Side-chain swaps in a nanobody against a LuxR family regulator

The starting design is a nanobody set against a LuxR family transcriptional regulator from Rhodospirillales, with all three of its CDR loops on the target. Every structure and outcome here, and so everything said about binding, comes from computation rather than measurement.

Target sequence: MHQNAAVAASPSGPVAPPPPPRLTPRERQCLSLLGQGLLNKAIAHELGIARVTVDVHIASARRRLGARTREQALVKALRLDLIEVP

Starting nanobody: QVQLVESGGGLAKPGGSLRLSCVATGTGFEIIIMGWYRQAPGKDRELVAEISSSGRIKYADSVKGRFTISRDDAKNAVYLQMSDLKSEDTAVYYCNIKALRYSGGRVRLEAYWGQGTRVTVSS

This is the structural model for those sequences.
Amino acid sequence: MHQNAAVAASPSGPVAPPPPPRLTPRERQCLSLLGQGLLNKAIAHELGIARVTVDVHIASARRRLGARTREQALVKALRLDLIEVP
Amino acid sequence: QVQLVESGGGLAKPGGSLRLSCVATGTGFEIIIMGWYRQAPGKDRELVAEISSSGRIKYADSVKGRFTISRDDAKNAVYLQMSDLKSEDTAVYYCNIKALRYSGGRVRLEAYWGQGTRVTVSS
Repeated sequence: MHQNAAVAASPSGPVAPPPPPRLTPRERQCLSLLGQGLLNKAIAHELGIARVTVDVHIASARRRLGARTREQALVKALRLDLIEVP
Repeated sequence: QVQLVESGGGLAKPGGSLRLSCVATGTGFEIIIMGWYRQAPGKDRELVAEISSSGRIKYADSVKGRFTISRDDAKNAVYLQMSDLKSEDTAVYYCNIKALRYSGGRVRLEAYWGQGTRVTVSS
């Protein structure tokens, strides 16, 4: 049973499963737009930010999700309910 | 190729129950979201309920506590148990899925819709 109530004494015993990754609001926005089929240039235009900034957000999302590609990051985010794609 | 077959609609009296079913076929792709929308005459289509592959559920406020959504991934099916039906529930109900679509080394989430099943709640 997963319980995050800290034991008052020292935590010992089996390691609890890691919590799901947390994405920043910008990471979620970029992945949501990617899921709609937008390329990074169009994502940048939609959000009013530089394309290199979109690249940074997607790279950060990839690291947080343990994803090898931006496509894998998108799929992992969808499976974990971390983003919505209207 | 992708086909959504709805069933279970029909006529009910106020306070009654109906169970809607939808089976998706022809999806070679993973289905992330399954759900039900409805459209009453003269109104826009609105979300009724949706359920994600991880089990997260969302309901319209107007149906909370009366409707229950569930899914069966082995059958690629989604169900809507409708209880305590009211006249304002009268509408055409549409099954919806959102599935991963792979093309050209890209992936996107794509929506597919059923033909609709009519639900009428009247005395």

Residues are numbered sequentially along each chain, not by an antibody scheme. In CDR1, the nanobody's E30 forms a salt bridge with target R79, and I32 rests on target L78. CDR2 is polar: S52, S54 and R56 gather around target D81, and K58 pairs with target E84. In CDR3, L100, R106, V107 and L109 spread across the target's L39, E71, V75, L78 and V85, and L109 makes a backbone-to-backbone hydrogen bond with target G35.

Each mutant is built on the running best and compared with it. Swaps are always in the nanobody.

Here's my read on S52K with Y102L: probably a loss in affinity. In CDR2, K52 trades serine's hydrogen bond to target D81 for salt bridges with D81 and E84, but its neighbours S54 and R56 lose their hold on D81. In CDR3, Y102 grazed target V75, while L102 finds no lasting partner, and V107 also slips off V75. The new charge pairs may not repay what is lost around them. The starting design stays.

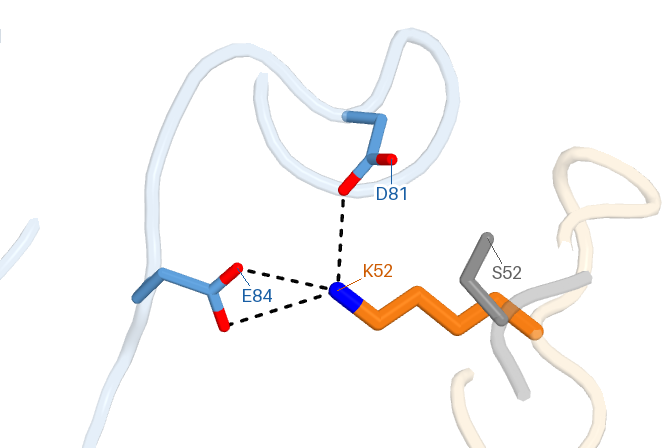
S52K beside target D81 and E84, with the old side chain in gray, the new one in orange and target residues in blue. These views use one predicted model apiece and draw its polar contacts as dashes; the text follows the consensus of the predictions, so the two can differ.

The binder is altered by R106D and V107M, both in CDR3. Its predicted grip on the target is thereby greatly loosened, and the mutant has no reliable placement. R106 lay against target L39, close to the like-charged R70, so an acid might seem a natural fit. But aspartate lacks arginine's long stem for packing, and methionine may be too long for valine's spot on target E71 and V75. Either could be responsible.

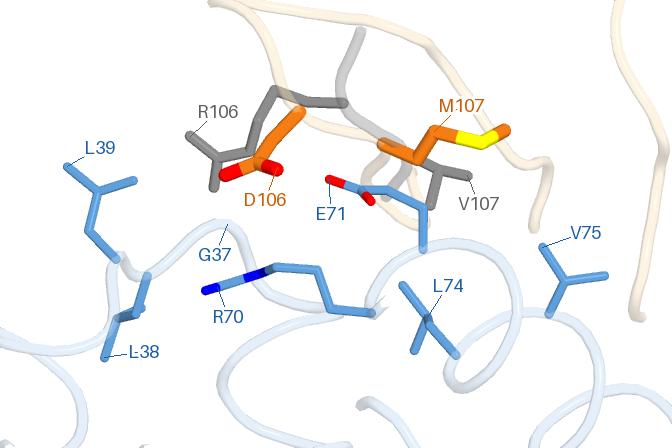
R106D and V107M near target G37, L38, L39, R70, E71, L74 and V75.

K58N with R108S appears to impair predicted binding. K58 in CDR2 gives up its salt bridge to target E84, and R108 in CDR3 its light touch on target G35 and Q36. Neither replacement keeps a stable contact, plausibly because both are too short to reach.

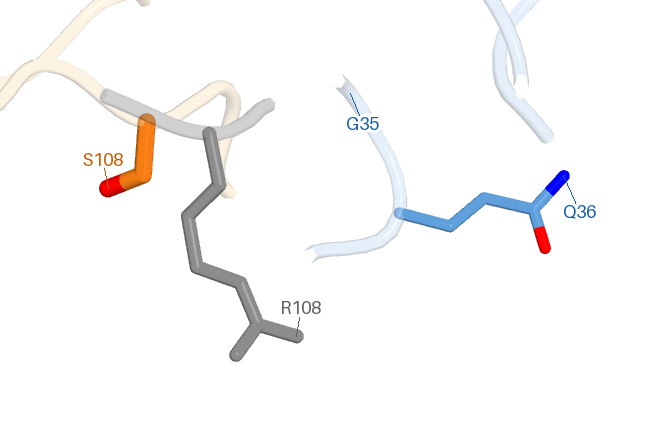
R108S next to target G35 and Q36.

The I32F and S54G mutant's affinity probably sinks far below the running best. No trustworthy complex emerges, so only the old contacts offer clues. A phenyl ring may crowd the place where I32 meets target L78, and glycine has no hydroxyl to continue S54's hydrogen bond with target D81.

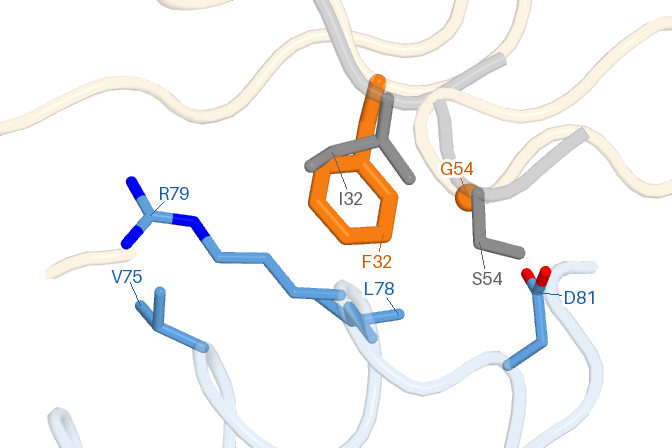
I32F and S54G with target V75, L78, R79 and D81.

There is reason to expect that S53W with L100V makes binding stronger. In CDR2, S53 only brushed target R79, whereas W53 lies against it, and a broad aromatic ring is a good partner for arginine. In CDR3, V100 keeps leucine's contact with target V75 and adds L74. CDR1 engages more too: E30 and I32 reach V75, and the backbone of I31 hydrogen-bonds to R79. Some contacts go, including S52's bond to target D81 and V107's touch on V75. A snugger seat on the target's helix seems the likely benefit, though the credit can't be divided. This mutant becomes the running best.

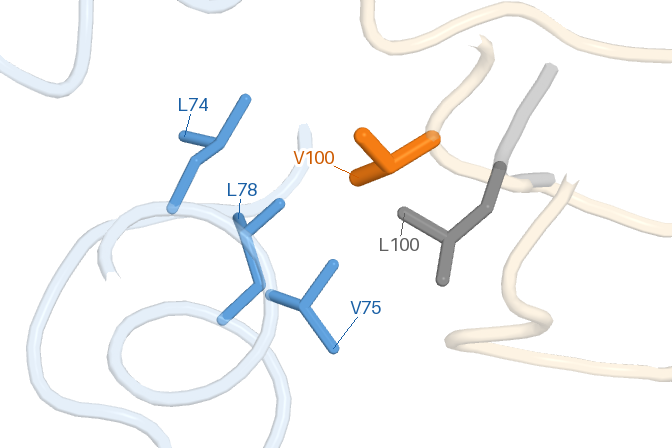
L100V against target L74, V75 and L78.

Here's my read on K98L with V107G: probably a large loss in affinity. Both are in CDR3, where K98 leaned on target V85 and hydrogen-bonded to the backbone of P86, and V107 had settled against target L34, E71 and L74. Leucine cannot make that bond, and glycine removes the packing while making the loop more flexible. Together these may explain why the mutant has no convincing position on the target.

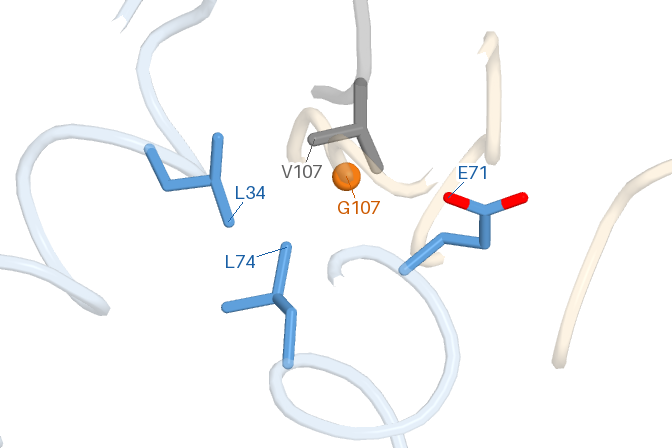
V107G laid onto the earlier design's pose, with target L34, E71 and L74.

The binder is altered by I32V and W53E. Its modelled hold is thereby much weakened, and its placement becomes uncertain. I32 spanned target V75, L78 and R79, which the shorter valine may not manage. Glutamate could in principle pair with R79, but it gives up tryptophan's flat surface and brings a negative charge to a loop that also faces target D81.

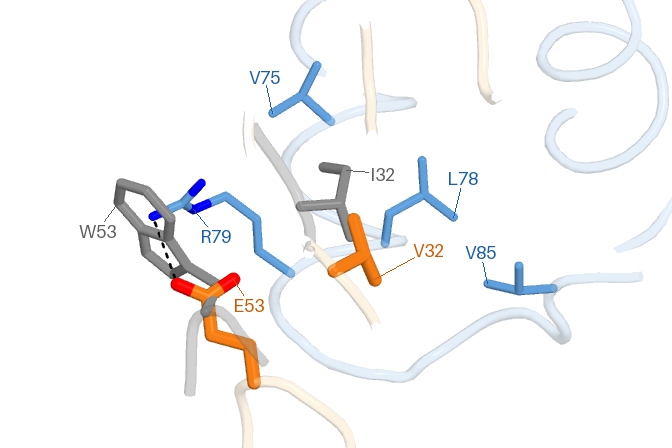
I32V and W53E with target V75, L78, R79 and V85.

R56Q with L109F appears to have no real effect on predicted binding. R56's salt bridge to target D81 becomes a hydrogen bond from glutamine. F109 does what leucine did, keeping the backbone bond to target G35 and nestling against G35, L78 and V85, although the nanobody's I33 and K98 come off V85. Both swaps look tolerated, but the running best is unchanged.

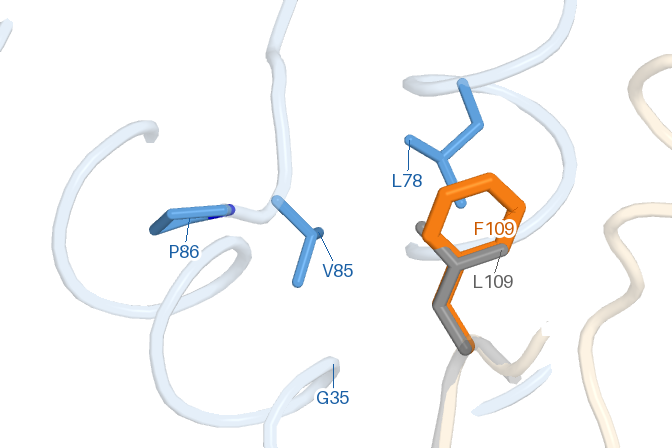
L109F among target G35, L78, V85 and P86.

The G105M and L109E mutant's affinity probably falls well below the running best, and no dependable pose is found. In CDR3, G105 only skimmed target L39, and methionine adds bulk where the loop may need glycine's freedom. Glutamate at 109 would push a charge against the target's greasy L78 and V85, which seems the likelier problem, though neither swap is tested alone.

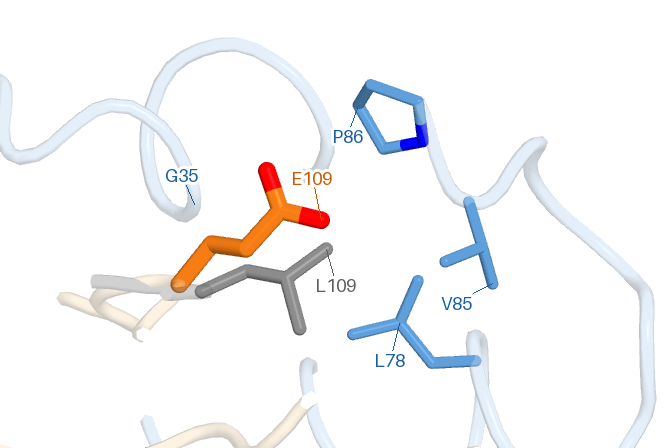
L109E laid onto the earlier design's pose, with target G35, L78, V85 and P86.

There is reason to expect that W53Y with R56Y leaves binding about where it was. Y53 lies on target R79 as tryptophan did, suggesting that either ring serves. Y56 drops the salt bridge to target D81 and gains nothing steady in its place, so that bridge looks dispensable here. The running best keeps W53 and R56.

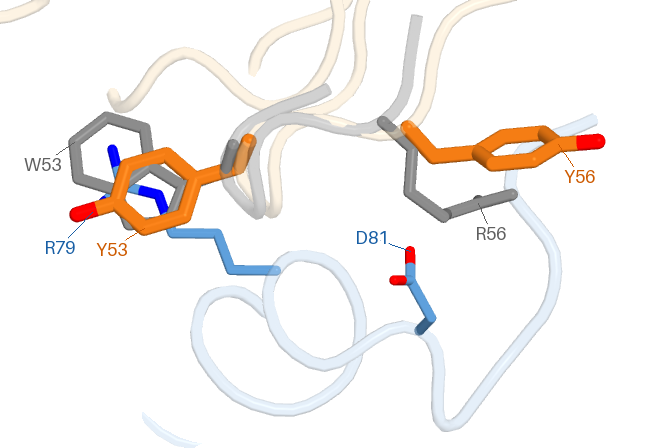
W53Y and R56Y beside target R79 and D81.

Here's my read on E30R with I31T: probably a gain in affinity. In CDR1, R30 still rests on target V75 but forfeits glutamate's salt bridge to R79. T31 keeps the hydrogen bond to R79, which uses the backbone and so needs no particular side chain. The contacts don't explain the improvement. Both swaps carry forward in the new running best.

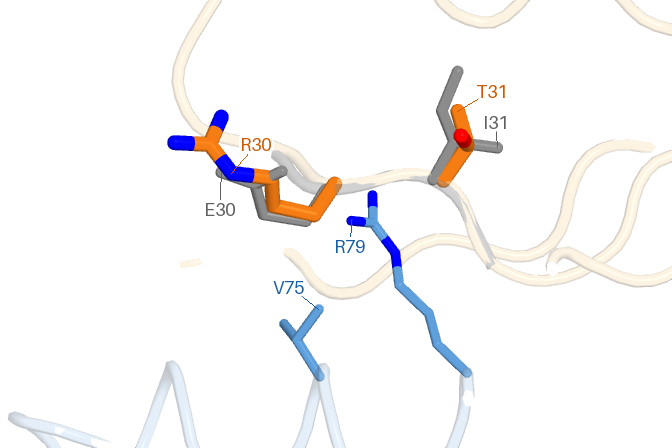
E30R and I31T near target V75 and R79.

The binder is altered by K98N and L109W. Its computed grip is thereby loosened a great deal, and it sits on the target differently. N98 loses lysine's contacts with target V85 and P86. W109 abandons target G35, L78, V85 and P86, instead hydrogen-bonding to the backbone of L65 and lying against K76 and L80. Phenylalanine fitted at 109, so tryptophan may exceed the available room, or the loss of K98 may be what dislodges the loop.

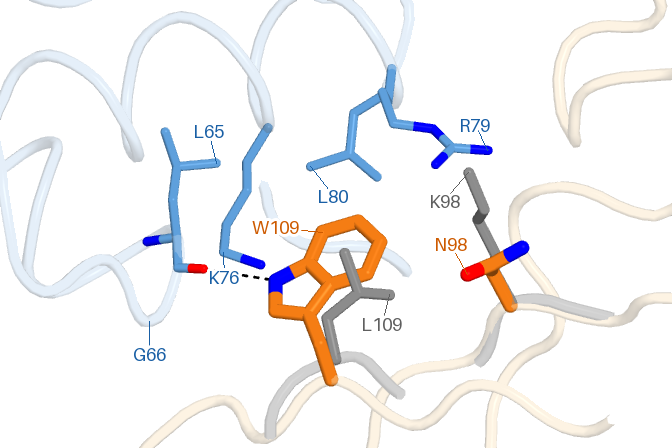
L109W and K98N with the old binder laid onto the new pose, near target L65, G66, K76, R79 and L80.

I32S with I33F appears to impair predicted binding severely, leaving no credible arrangement of the pair. In CDR1, a small polar serine would uncover the patch of target V75, L78 and R79 that I32 covered. Phenylalanine may also be too bulky where I33 touched target V85.

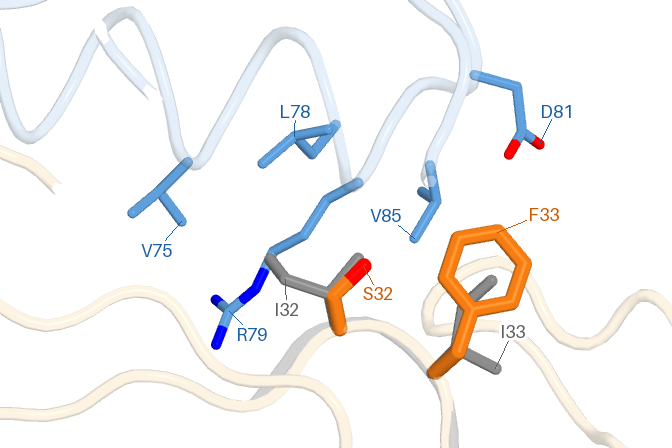
I32S and I33F laid onto the earlier design's pose, with target V75, L78, R79, D81 and V85.

The K98D and R108V mutant's affinity probably drops far below the running best. Again the nanobody can't be placed with confidence. Aspartate can neither reach along target V85 like K98 nor donate its hydrogen bond to the P86 backbone, and valine is much shorter than the arginine that lay on target G37. Every replacement of K98 has fared badly, though always alongside another swap.

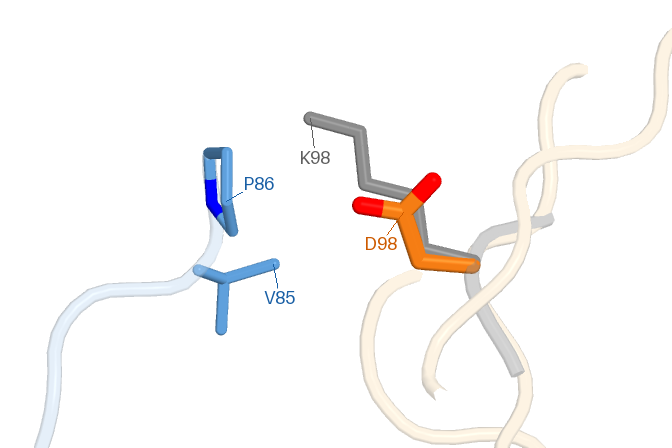
K98D laid onto the earlier design's pose, with target V85 and P86.

There is reason to expect that R56F with R106K makes binding much weaker, with the pose left unresolved. F56 cannot keep the salt bridge to target D81, but the tyrosine mutant lost that at little cost. Suspicion therefore leans toward position 106, where lysine keeps the charge but lacks the flat tip of the arginine that lay on target L39. That remains an inference.

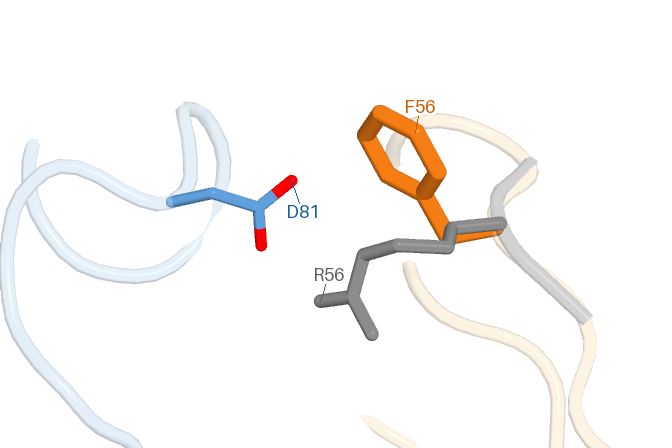
R56F laid onto the earlier design's pose, with target D81.

Here's my read on Y102S with R108K: probably a gain in affinity. In CDR3, Y102 had come to lean on target E71, and S102 hydrogen-bonds to it instead, a good match of hydroxyl and carboxylate. K108 keeps arginine's contact with target G37 and extends to Q36. These gains seem to outweigh what I33, K98 and L109 lose at target V85 and P86. This mutant takes over as the running best.

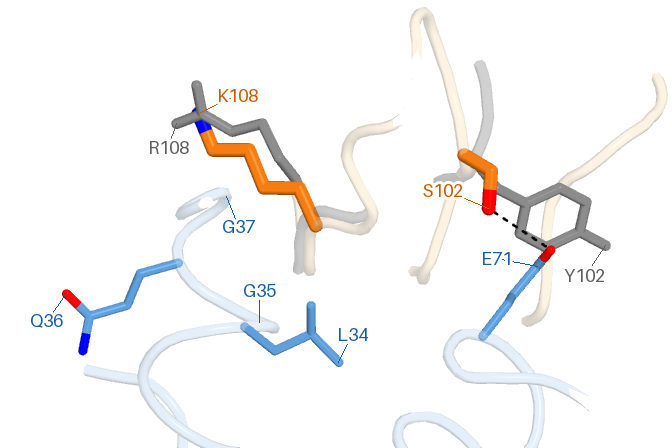
R108K and Y102S with target L34, G35, Q36, G37 and E71.

The binder is altered by V100A and S102L. Its predicted hold on the target is thereby loosened. Alanine lets go of target L74 and hardly reaches V75, while leucine cannot hydrogen-bond to target E71 and only grazes it. The contacts of I33, K98 and L109 with target V85 and P86 return without rescuing the mutant, which suggests that they matter less than those given up. The swaps are not kept.

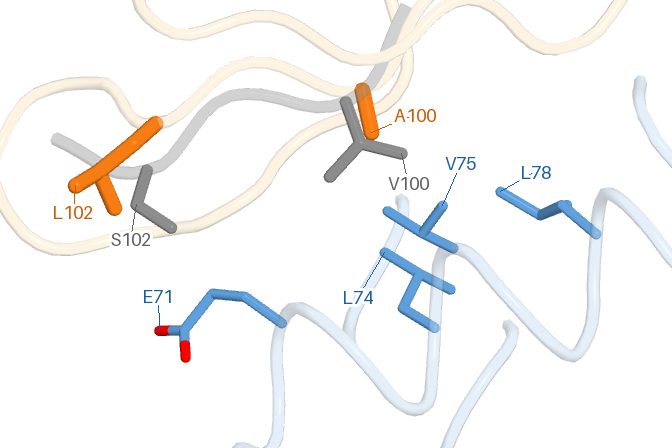
V100A and S102L with target E71, L74, V75 and L78.

The best design overall carries E30R, I31T, S53W, L100V, Y102S and R108K. It is predicted to bind far better than the start, and its interface is modelled with confidence.

Final nanobody: QVQLVESGGGLAKPGGSLRLSCVATGTGFRTIIMGWYRQAPGKDRELVAEISWSGRIKYADSVKGRFTISRDDAKNAVYLQMSDLKSEDTAVYYCNIKAVRSSGGRVKLEAYWGQGTRVTVSS

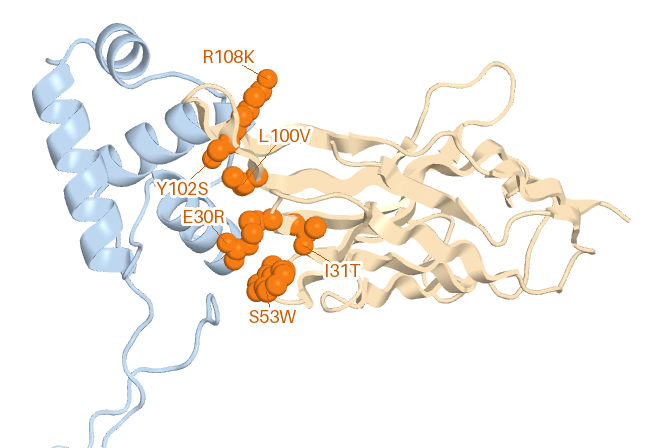
The whole final complex, with the target in pale blue, the nanobody in pale orange and side chains that differ from the start as orange spheres.

So what does this target want? Swaps came in pairs, so each lesson about a single position is provisional. The predictions favor close nonpolar packing over the target's L74, V75 and L78 and the nearby L34 and V85. The nanobody supplies it with isoleucine at 32, valine at 100 and 107, and leucine or phenylalanine at 109, whose backbone bonds to target G35. They also favor tryptophan or tyrosine at 53 against target R79, which the backbone at 31 holds as well.

Around that core, the predictions favor serine at 54 for target D81, serine at 102 for E71, arginine at 106 for L39 and the G37 backbone, and a long basic side chain at 108 along Q36 and G37. K98 is safest left alone, even though its contacts fade in the final design. Position 56 accepts arginine, glutamine or tyrosine.

They disfavor resizing 32 or 107, shrinking 100 to alanine, putting leucine at 102, and placing an acid or tryptophan at 109. Salt bridges alone are a poor guide: the mutant that added them at 52 is predicted to bind less well, while the one that put R30 near the like-charged target R79 is predicted to bind better.